Biochemist: A cysteine just short of the C terminus marks one edge of the site on our target, an HTH hxlR-type domain-containing protein from Lactococcus.

The target sequence is: MYLNEFDATMKLIQGKWKIYIIYYIHEQDTTRFNQLSRDLPDVSRKTLTLQLRQLERDGLIVRTTTSGYPLKVEYHLTSVGLSMIPVLDTICDWGNDHISADLLAAKLCD

The starting minibinder, 90 residues long, is: SQEELYREAAEQQGKFKDALKELAAKVERSKSDPELYKKLKAEFELTQKQFDKLSKAFEKYKAAGEERRVRMVAKTFKQFAKHIERVLKQ

A model of the two together, with the target as the first chain:
């Protein structure tokens, strides 16, 4: 049971890495673990695995595996995950409007 | 150029629309399989709603000359189309 719609929504994307992961998967035609790990160098592989597992459990991403060799694991946004993208873009716009670029280590929505 | 960007975005919008049409047809064909019908109908309803919202945003961003946002919407159109294609293969 969640307190309200904001509580439920934030629990899907809260923490340091989930929004980054969603945004990076959206930016790419195909996302694999090693590529994502390189794009997020400050996250350990163990932590990245946990974050991806949680996003999959929550229905925001899907993990697919090729049937051939070598096996290739890919990540894609589900329709629910894709529906979050406009929300994240709006949050990013608010940040760009109200937070000095000097306070940002990186910009994700350019 | 801006014109090229808007044309490319409209192309991706069209691919999303075409994918929705195919999903709608599969929903209709699946009525004899209650589990599949329920799953595909839910996907169709969600993605149709998102198509309408994204198309409205696309027109707004074009009118405002907001090219970054048009690029974002175009990519989202593309990803929805690809998602539906994966759903159709199941």
């Amino acid at each position: 049971m969640y307190l309200n719609e904001f509580d439920a929504t934030m629990k899907l994307i809260q923490g340091k890495w989930k929004i980054y992961i969603i945004y990076y998967i959206h930016e790419q035609d195909t996302t694999r673990f090693n590529q994502l790990s390189r794009d997020l160098p400050d996250v350990s592989r163990k932590t990245l695995t946990l974050q991806l597992r949680q996003l999959e459990r929550d229905g925001l991403i899907v993990r697919t595996t090729t049937s051939g060799y070598p096996l290739k694991v890919e990540y894609h946004l589900t329709s629910v995950g894709l529906s979050m993208i406009p929300v994240l873009d709006t949050i990013c716009d608010w940040g760009n409007d109200h937070i000095s670029a000097d306070l940002l280590a990186a910009k994700l929505c350019d | 150029s801006q014109e090229e960007l808007y044309r490319e975005a409209a192309e991706q919008q069209g691919k999303f629309k075409d994918a929705l049409k195919e999903l709608a047809a599969k929903v209709e064909r699946s009525k004899s399989d209650p589990e599949l019908y329920k799953k595909l109908k839910a996907e169709f309803e969600l993605t149709q709603k998102q198509f309408d919202k994204l198309s409205k945003a696309f027109e707004k961003y074009k009118a405002a000359g907001e090219e970054r946002r048009v690029r974002m919407v175009a990519k989202t159109f593309k990803q929805f189309a690809k998602h539906i294609e994966r759903v159709l293969k199941q």

How do they meet?

Structural biologist: Binder helices 2 and 3 lie against the target around H26 and along the helix running from S79 past D93. In each contact we discuss, the binder residue comes first and its target partners follow. However plausible they seem, these structures and binding effects are computed, not measured.

Biochemist: Our baseline is always the best design so far. Binder T76, in helix 3, hydrogen-bonds to target H26. How does T76->K compare with the start?

Structural biologist: It probably underperforms by a wide margin. No reliable bound arrangement emerges, perhaps because a long, charged lysine cannot fit where threonine sits.

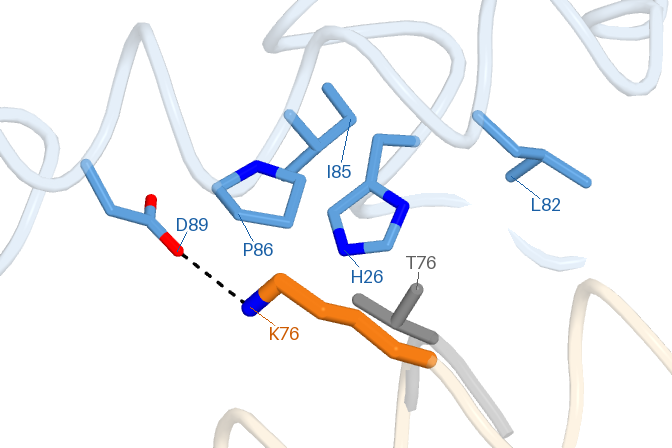
T76->K is shown with the old side chain gray, the new one orange, and target residues including H26, L82 and I85 blue. Dashes in these pictures mark polar contacts in a single prediction; the description keeps to bonds found in a majority of the models.

Biochemist: R68, also in helix 3, forms salt bridges with D89 and D93, hydrogen-bonds to the C109 backbone and touches D110. Is the binder worse after R68->F?

Structural biologist: Yes, it is predicted to bind far worse. Phenylalanine rests against C109 and D110 but cannot pair with the aspartates, the likely cost. Binder M72 also loses I85.

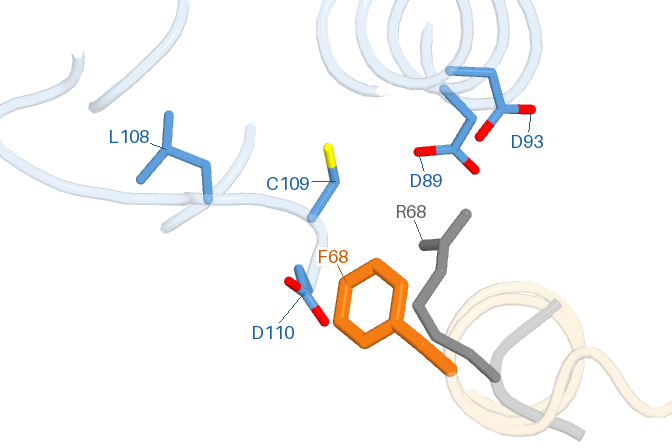
R68->F is shown with target D89, D93, C109 and D110.

Biochemist: Consider Q79->G in helix 3, where glutamine hydrogen-bonds to the H26 and Q28 backbones and contacts L82. Does it raise, lower or preserve binding?

Structural biologist: It raises predicted binding and becomes the baseline. Glycine only grazes L82, binder T76 loses its hydrogen bond, and binder F80 gains S83. Removing bulk may let the helix settle better, though the contacts alone hardly explain it.

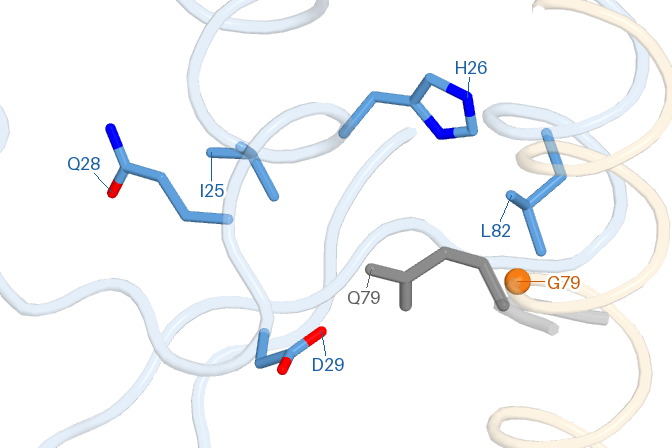
Q79->G is shown with target H26, Q28 and L82.

Biochemist: How does K38->A/R69->K/H83->A compare? K38 in helix 2 has no lasting partner; in helix 3, R69 pairs with D93 and H83 lies against T78, S79 and L82.

Structural biologist: It probably outperforms the baseline, so all three mutations carry forward. K69 pairs with both D89 and D93, while A83 skims L77, S79 and L82. Binder T76 regains its bond to H26, and K82 loses its bridge to D29. No single mutation can take the credit.

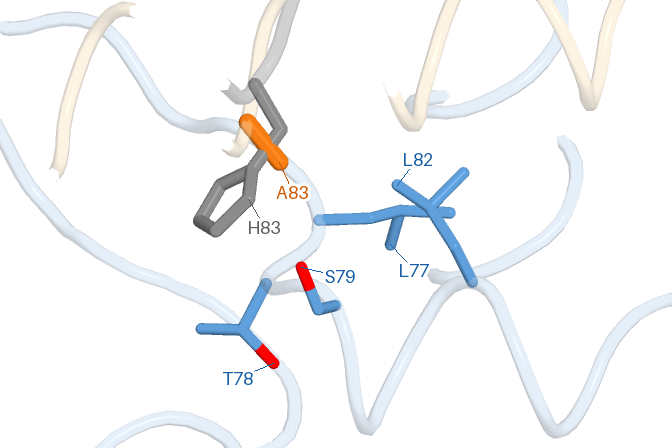
H83->A is shown with target L77, T78, S79 and L82.

Biochemist: In helix 2, E43 hydrogen-bonds to S79 and Q50 contacts S83, while R68 still bridges both aspartates. Is binding worse after E43->D/Q50->S/R68->K?

Structural biologist: Yes, much worse in the prediction. D43 has no stable partner, S50 and K68 only brush S83 and D110 respectively, and binder L46 loses S79. The shorter side chains may simply lack reach.

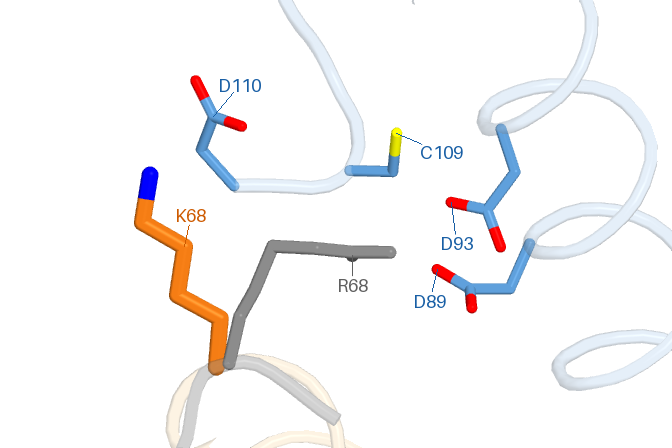
R68->K is shown with target D89, D93 and D110.

Biochemist: Take R68->L alone, replacing the arginine that engages D89, D93 and D110. Does binding rise, fall or hold?

Structural biologist: It is expected to fall. Leucine keeps only D110; binder K69 also loses D89, and M72 loses I85. As with phenylalanine, a hydrophobic group seems a poor match for this acidic patch.

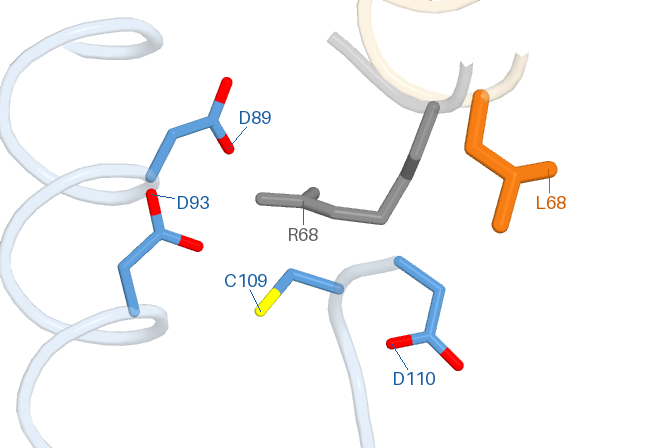
R68->L is shown with target D89, D93 and D110.

Biochemist: L54 in helix 2 just brushes P86. How does L54->Y fare against the baseline?

Structural biologist: It probably underperforms. Tyrosine sits against P86, and binder R68 and R86 gain C109 and V62 respectively, while F80 loses S83. These contacts offer no clear explanation.

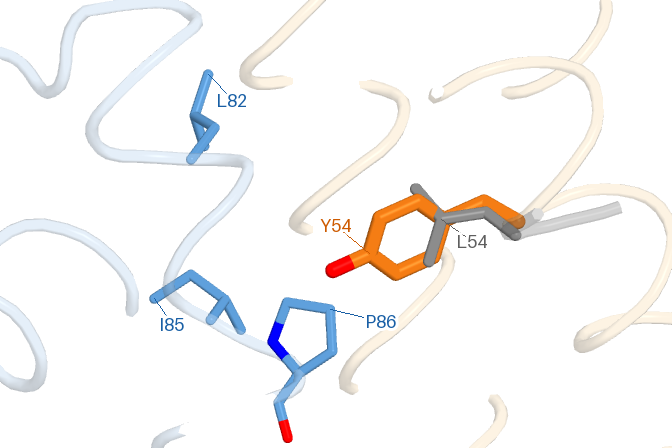
L54->Y is shown with target L82, I85 and P86.

Biochemist: E43 bonds to S79, L46 contacts S79 and V80, and G79 grazes L82. Is E43->K/L46->I/G79->I a worse binder?

Structural biologist: Yes, it is predicted to be far worse, with no dependable pose to inspect. Charge reversal at binder position 43 or crowding at 79 could contribute.

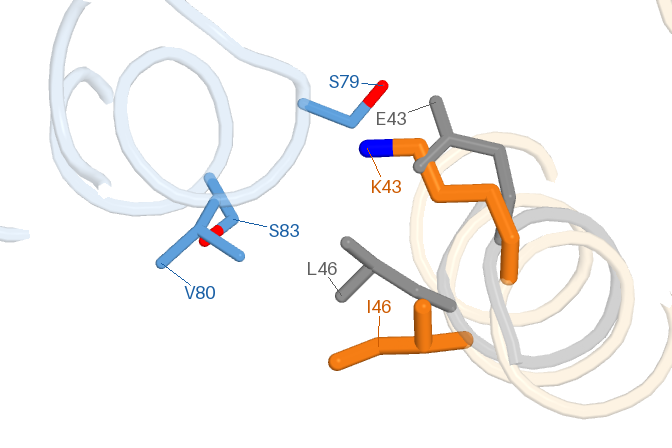
L46->I/E43->K is laid onto the earlier design's pose beside target S79, V80 and S83.

Biochemist: Consider E43->T/Q50->A/K82->T. E43 bonds to S79, Q50 meets S83, and K82 in helix 3 hardly reaches D29. What happens to binding?

Structural biologist: Computed binding drops sharply. T43 only skims S79, and A50 and T82 have no lasting partners. Shortening binder residues 43 and 50 again appears costly, although neither change is isolated.

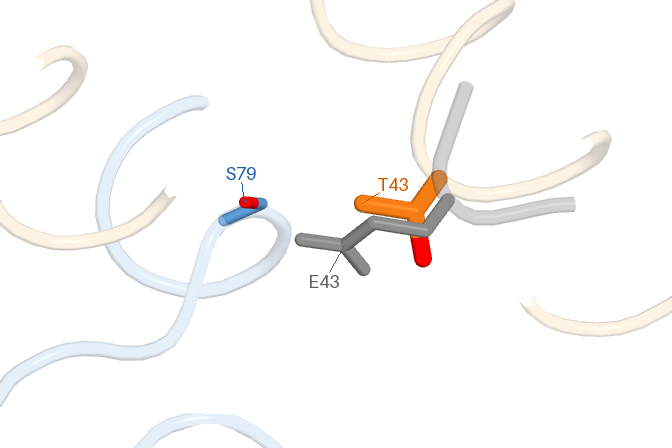
E43->T is shown with target S79.

Biochemist: How does L46->F/M72->R/A83->H compare? L46 contacts S79 and V80, M72 in helix 3 lies against I85 and D89, and A83 skims L77, S79 and L82.

Structural biologist: It probably outperforms the baseline, and replaces it. F46 covers S79, V80 and S83. R72 forms salt bridges with E27 and D89 and touches C109, while the restored H83 meets T78, S79 and L82. Binder R68 and K69 both give up D89. Broader packing and new charge pairing may each help.

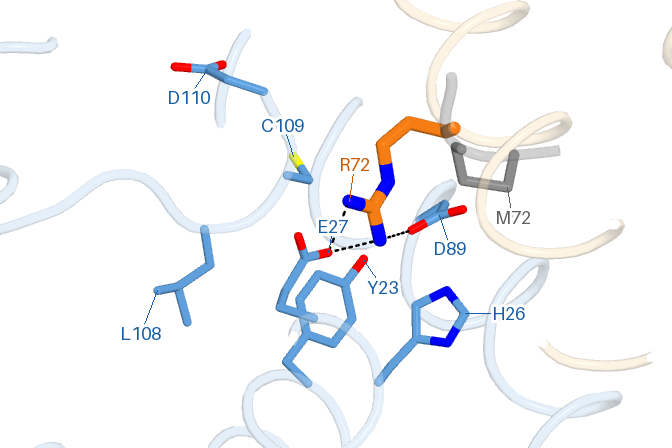
M72->R is shown with target E27, D89 and C109.

Biochemist: In helix 3, F80 covers S79, L82 and S83, K82 now pairs with D29, and R86 hydrogen-bonds to H76. Is binding worse after F80->I/K82->R/R86->N?

Structural biologist: Yes, far worse as modelled. I80 keeps only L82, N86 scarcely reaches H76, and binder R72 trades its E27 and D89 bridges for D93. R82 retains D29, and binder R82, Q50 and H83 gain hydrogen bonds to the target backbone, apparently too little compensation.

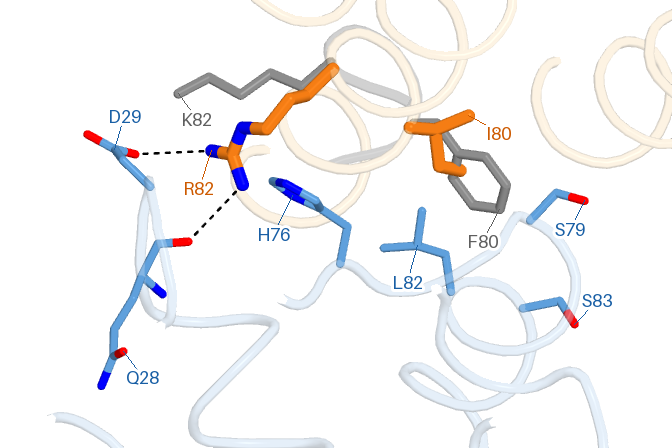
K82->R/F80->I is shown with target Q28, D29, S79, L82 and S83.

Biochemist: Consider F46->K, replacing the ring over S79, V80 and S83. Does it raise, lower or preserve binding?

Structural biologist: It lowers predicted binding. Lysine makes only glancing contact with S79 and V80, and binder R72 again swaps E27 and D89 for D93. A flexible, charged chain likely covers this uncharged patch poorly.

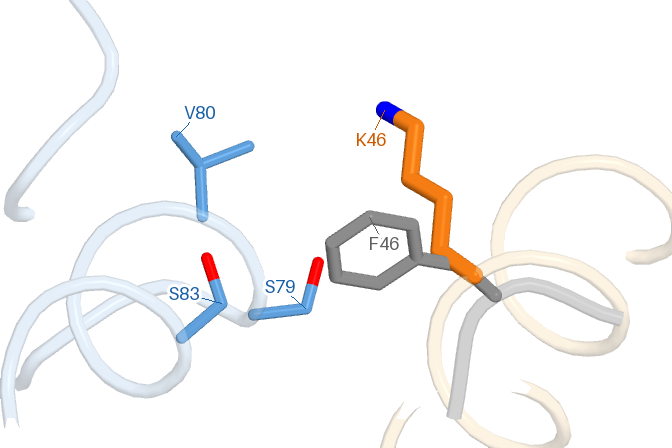
F46->K is shown with target S79, V80 and S83.

Biochemist: T76 now grazes H26, L82 and I85, F80 covers S79, L82 and S83, and R86 holds H76. How does T76->L/F80->Y/R86->E compare?

Structural biologist: It probably falls short of the baseline. L76 nestles against H26, L82, I85 and P86, and Y80 bonds to the S83 backbone, but E86 only brushes T64 and H76. Binder Q50 loses S83, R72 loses E27 and H83 loses L82, so local gains may come at their neighbours' expense.

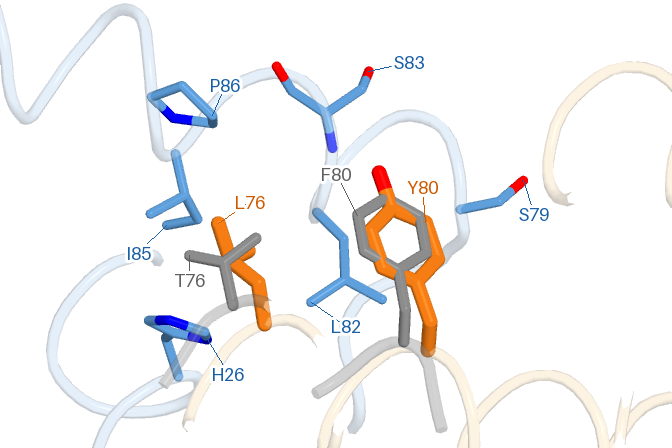
F80->Y/T76->L is shown with target H26, L82, S83, I85 and P86.

Biochemist: Back at F46, with its partners S79, V80 and S83, is the binder worse after F46->M?

Structural biologist: Yes, it is expected to bind worse. Methionine only skims S79 and V80, suggesting that the ring's breadth matters beyond its hydrophobicity.

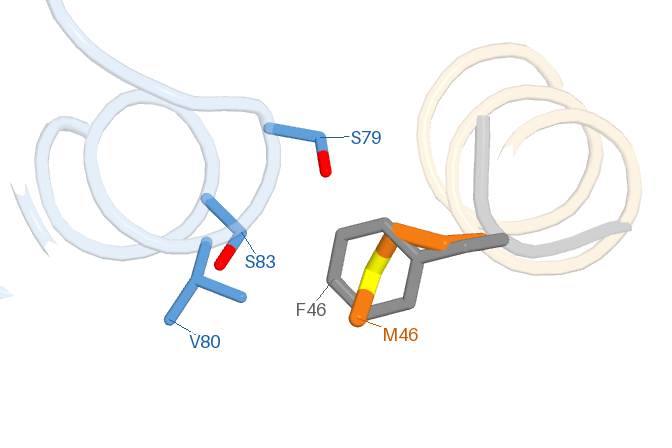
F46->M is shown with target S79, V80 and S83.

Biochemist: Take K69->N/R72->N/R86->Q. K69 grazes D93, R72 bridges E27 and D89, and R86 bonds to H76. Does binding rise, fall or hold?

Structural biologist: Predicted binding falls steeply, and the binder sits differently. N69 brushes P86, N72 hydrogen-bonds to H26, and Q86 meets T64, T66 and the S67 backbone. Losing three positive charges may unseat helix 3.

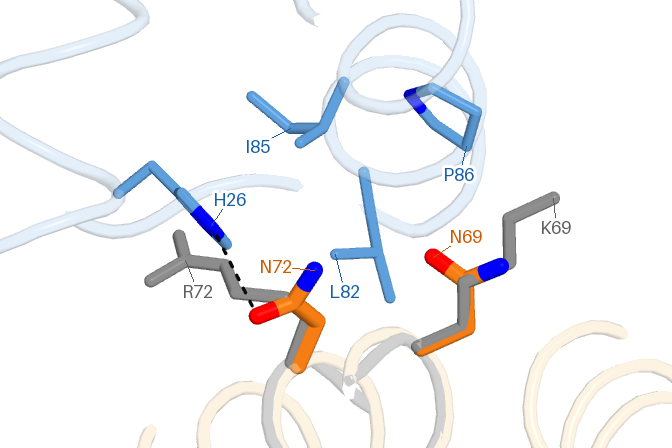
R72->N/K69->N is shown with the old binder laid onto the new pose, beside target H26, L82, I85 and P86.

Biochemist: In helix 3, R72 pairs with E27 and D89, K78 pairs with D29, and G79 grazes L82. How does R72->P/K78->N/G79->E compare?

Structural biologist: It probably underperforms badly, and no trustworthy pose emerges. Proline may disrupt the helix, and the more negative surface may repel the target's acids.

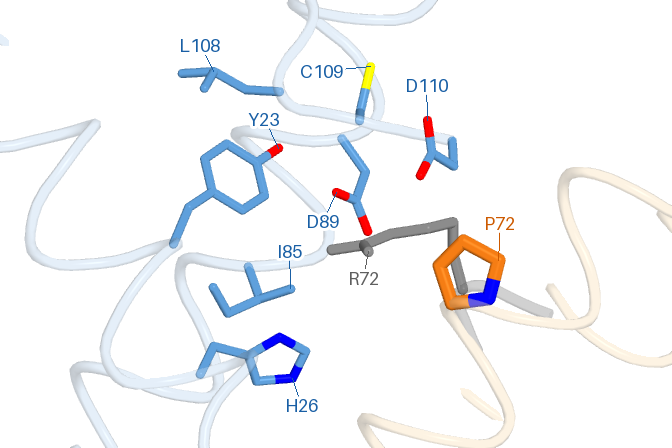
R72->P is shown with target H26, I85, D89 and C109.

Biochemist: Which variant is best overall?

Structural biologist: The one carrying K38->A/L46->F/R69->K/M72->R/Q79->G relative to the start. It is predicted to bind far better, with a confidently modelled interface.

Its sequence is: SQEELYREAAEQQGKFKDALKELAAKVERSKSDPELYAKLKAEFEFTQKQFDKLSKAFEKYKAAGEERKVRRVAKTFKGFAKHIERVLKQ

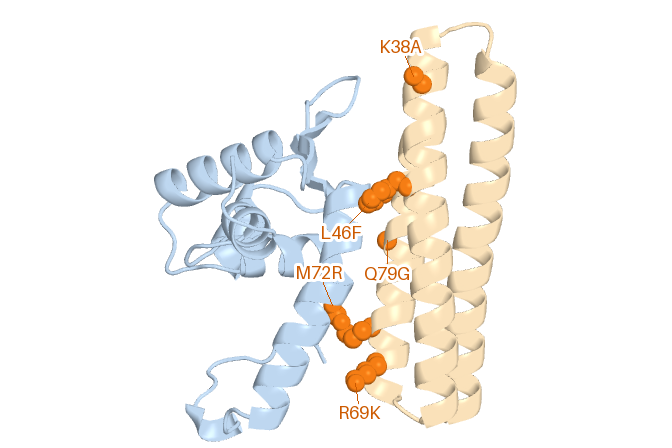
The whole final complex is shown with the target pale blue, the binder pale orange, and side chains differing from the start as orange spheres.

Biochemist: So what does this target want from a binder?

Structural biologist: The predictions favor long, positive side chains facing its acids: R68 for D93, R72 for E27 and D89, K75 for E27, and K78 and K82 for D29. Around target S79 they favor ring packing from binder F46, F80 and H83, flanked by E43 and Q50, whose polar chains reach S79 and S83. Binder R86 holds H76, and glycine is preferred over glutamine at binder position 79.

The evidence is cleanest for binder positions 46, 68 and 79, where single mutations isolate the effect; the rest relies on grouped mutations or contacts alone. The predictions argue against hydrophobic replacements at 68, lysine at 76, tyrosine at 54, lysine or methionine at 46, and combinations that shorten 43 and 50 or strip positive charge from helix 3.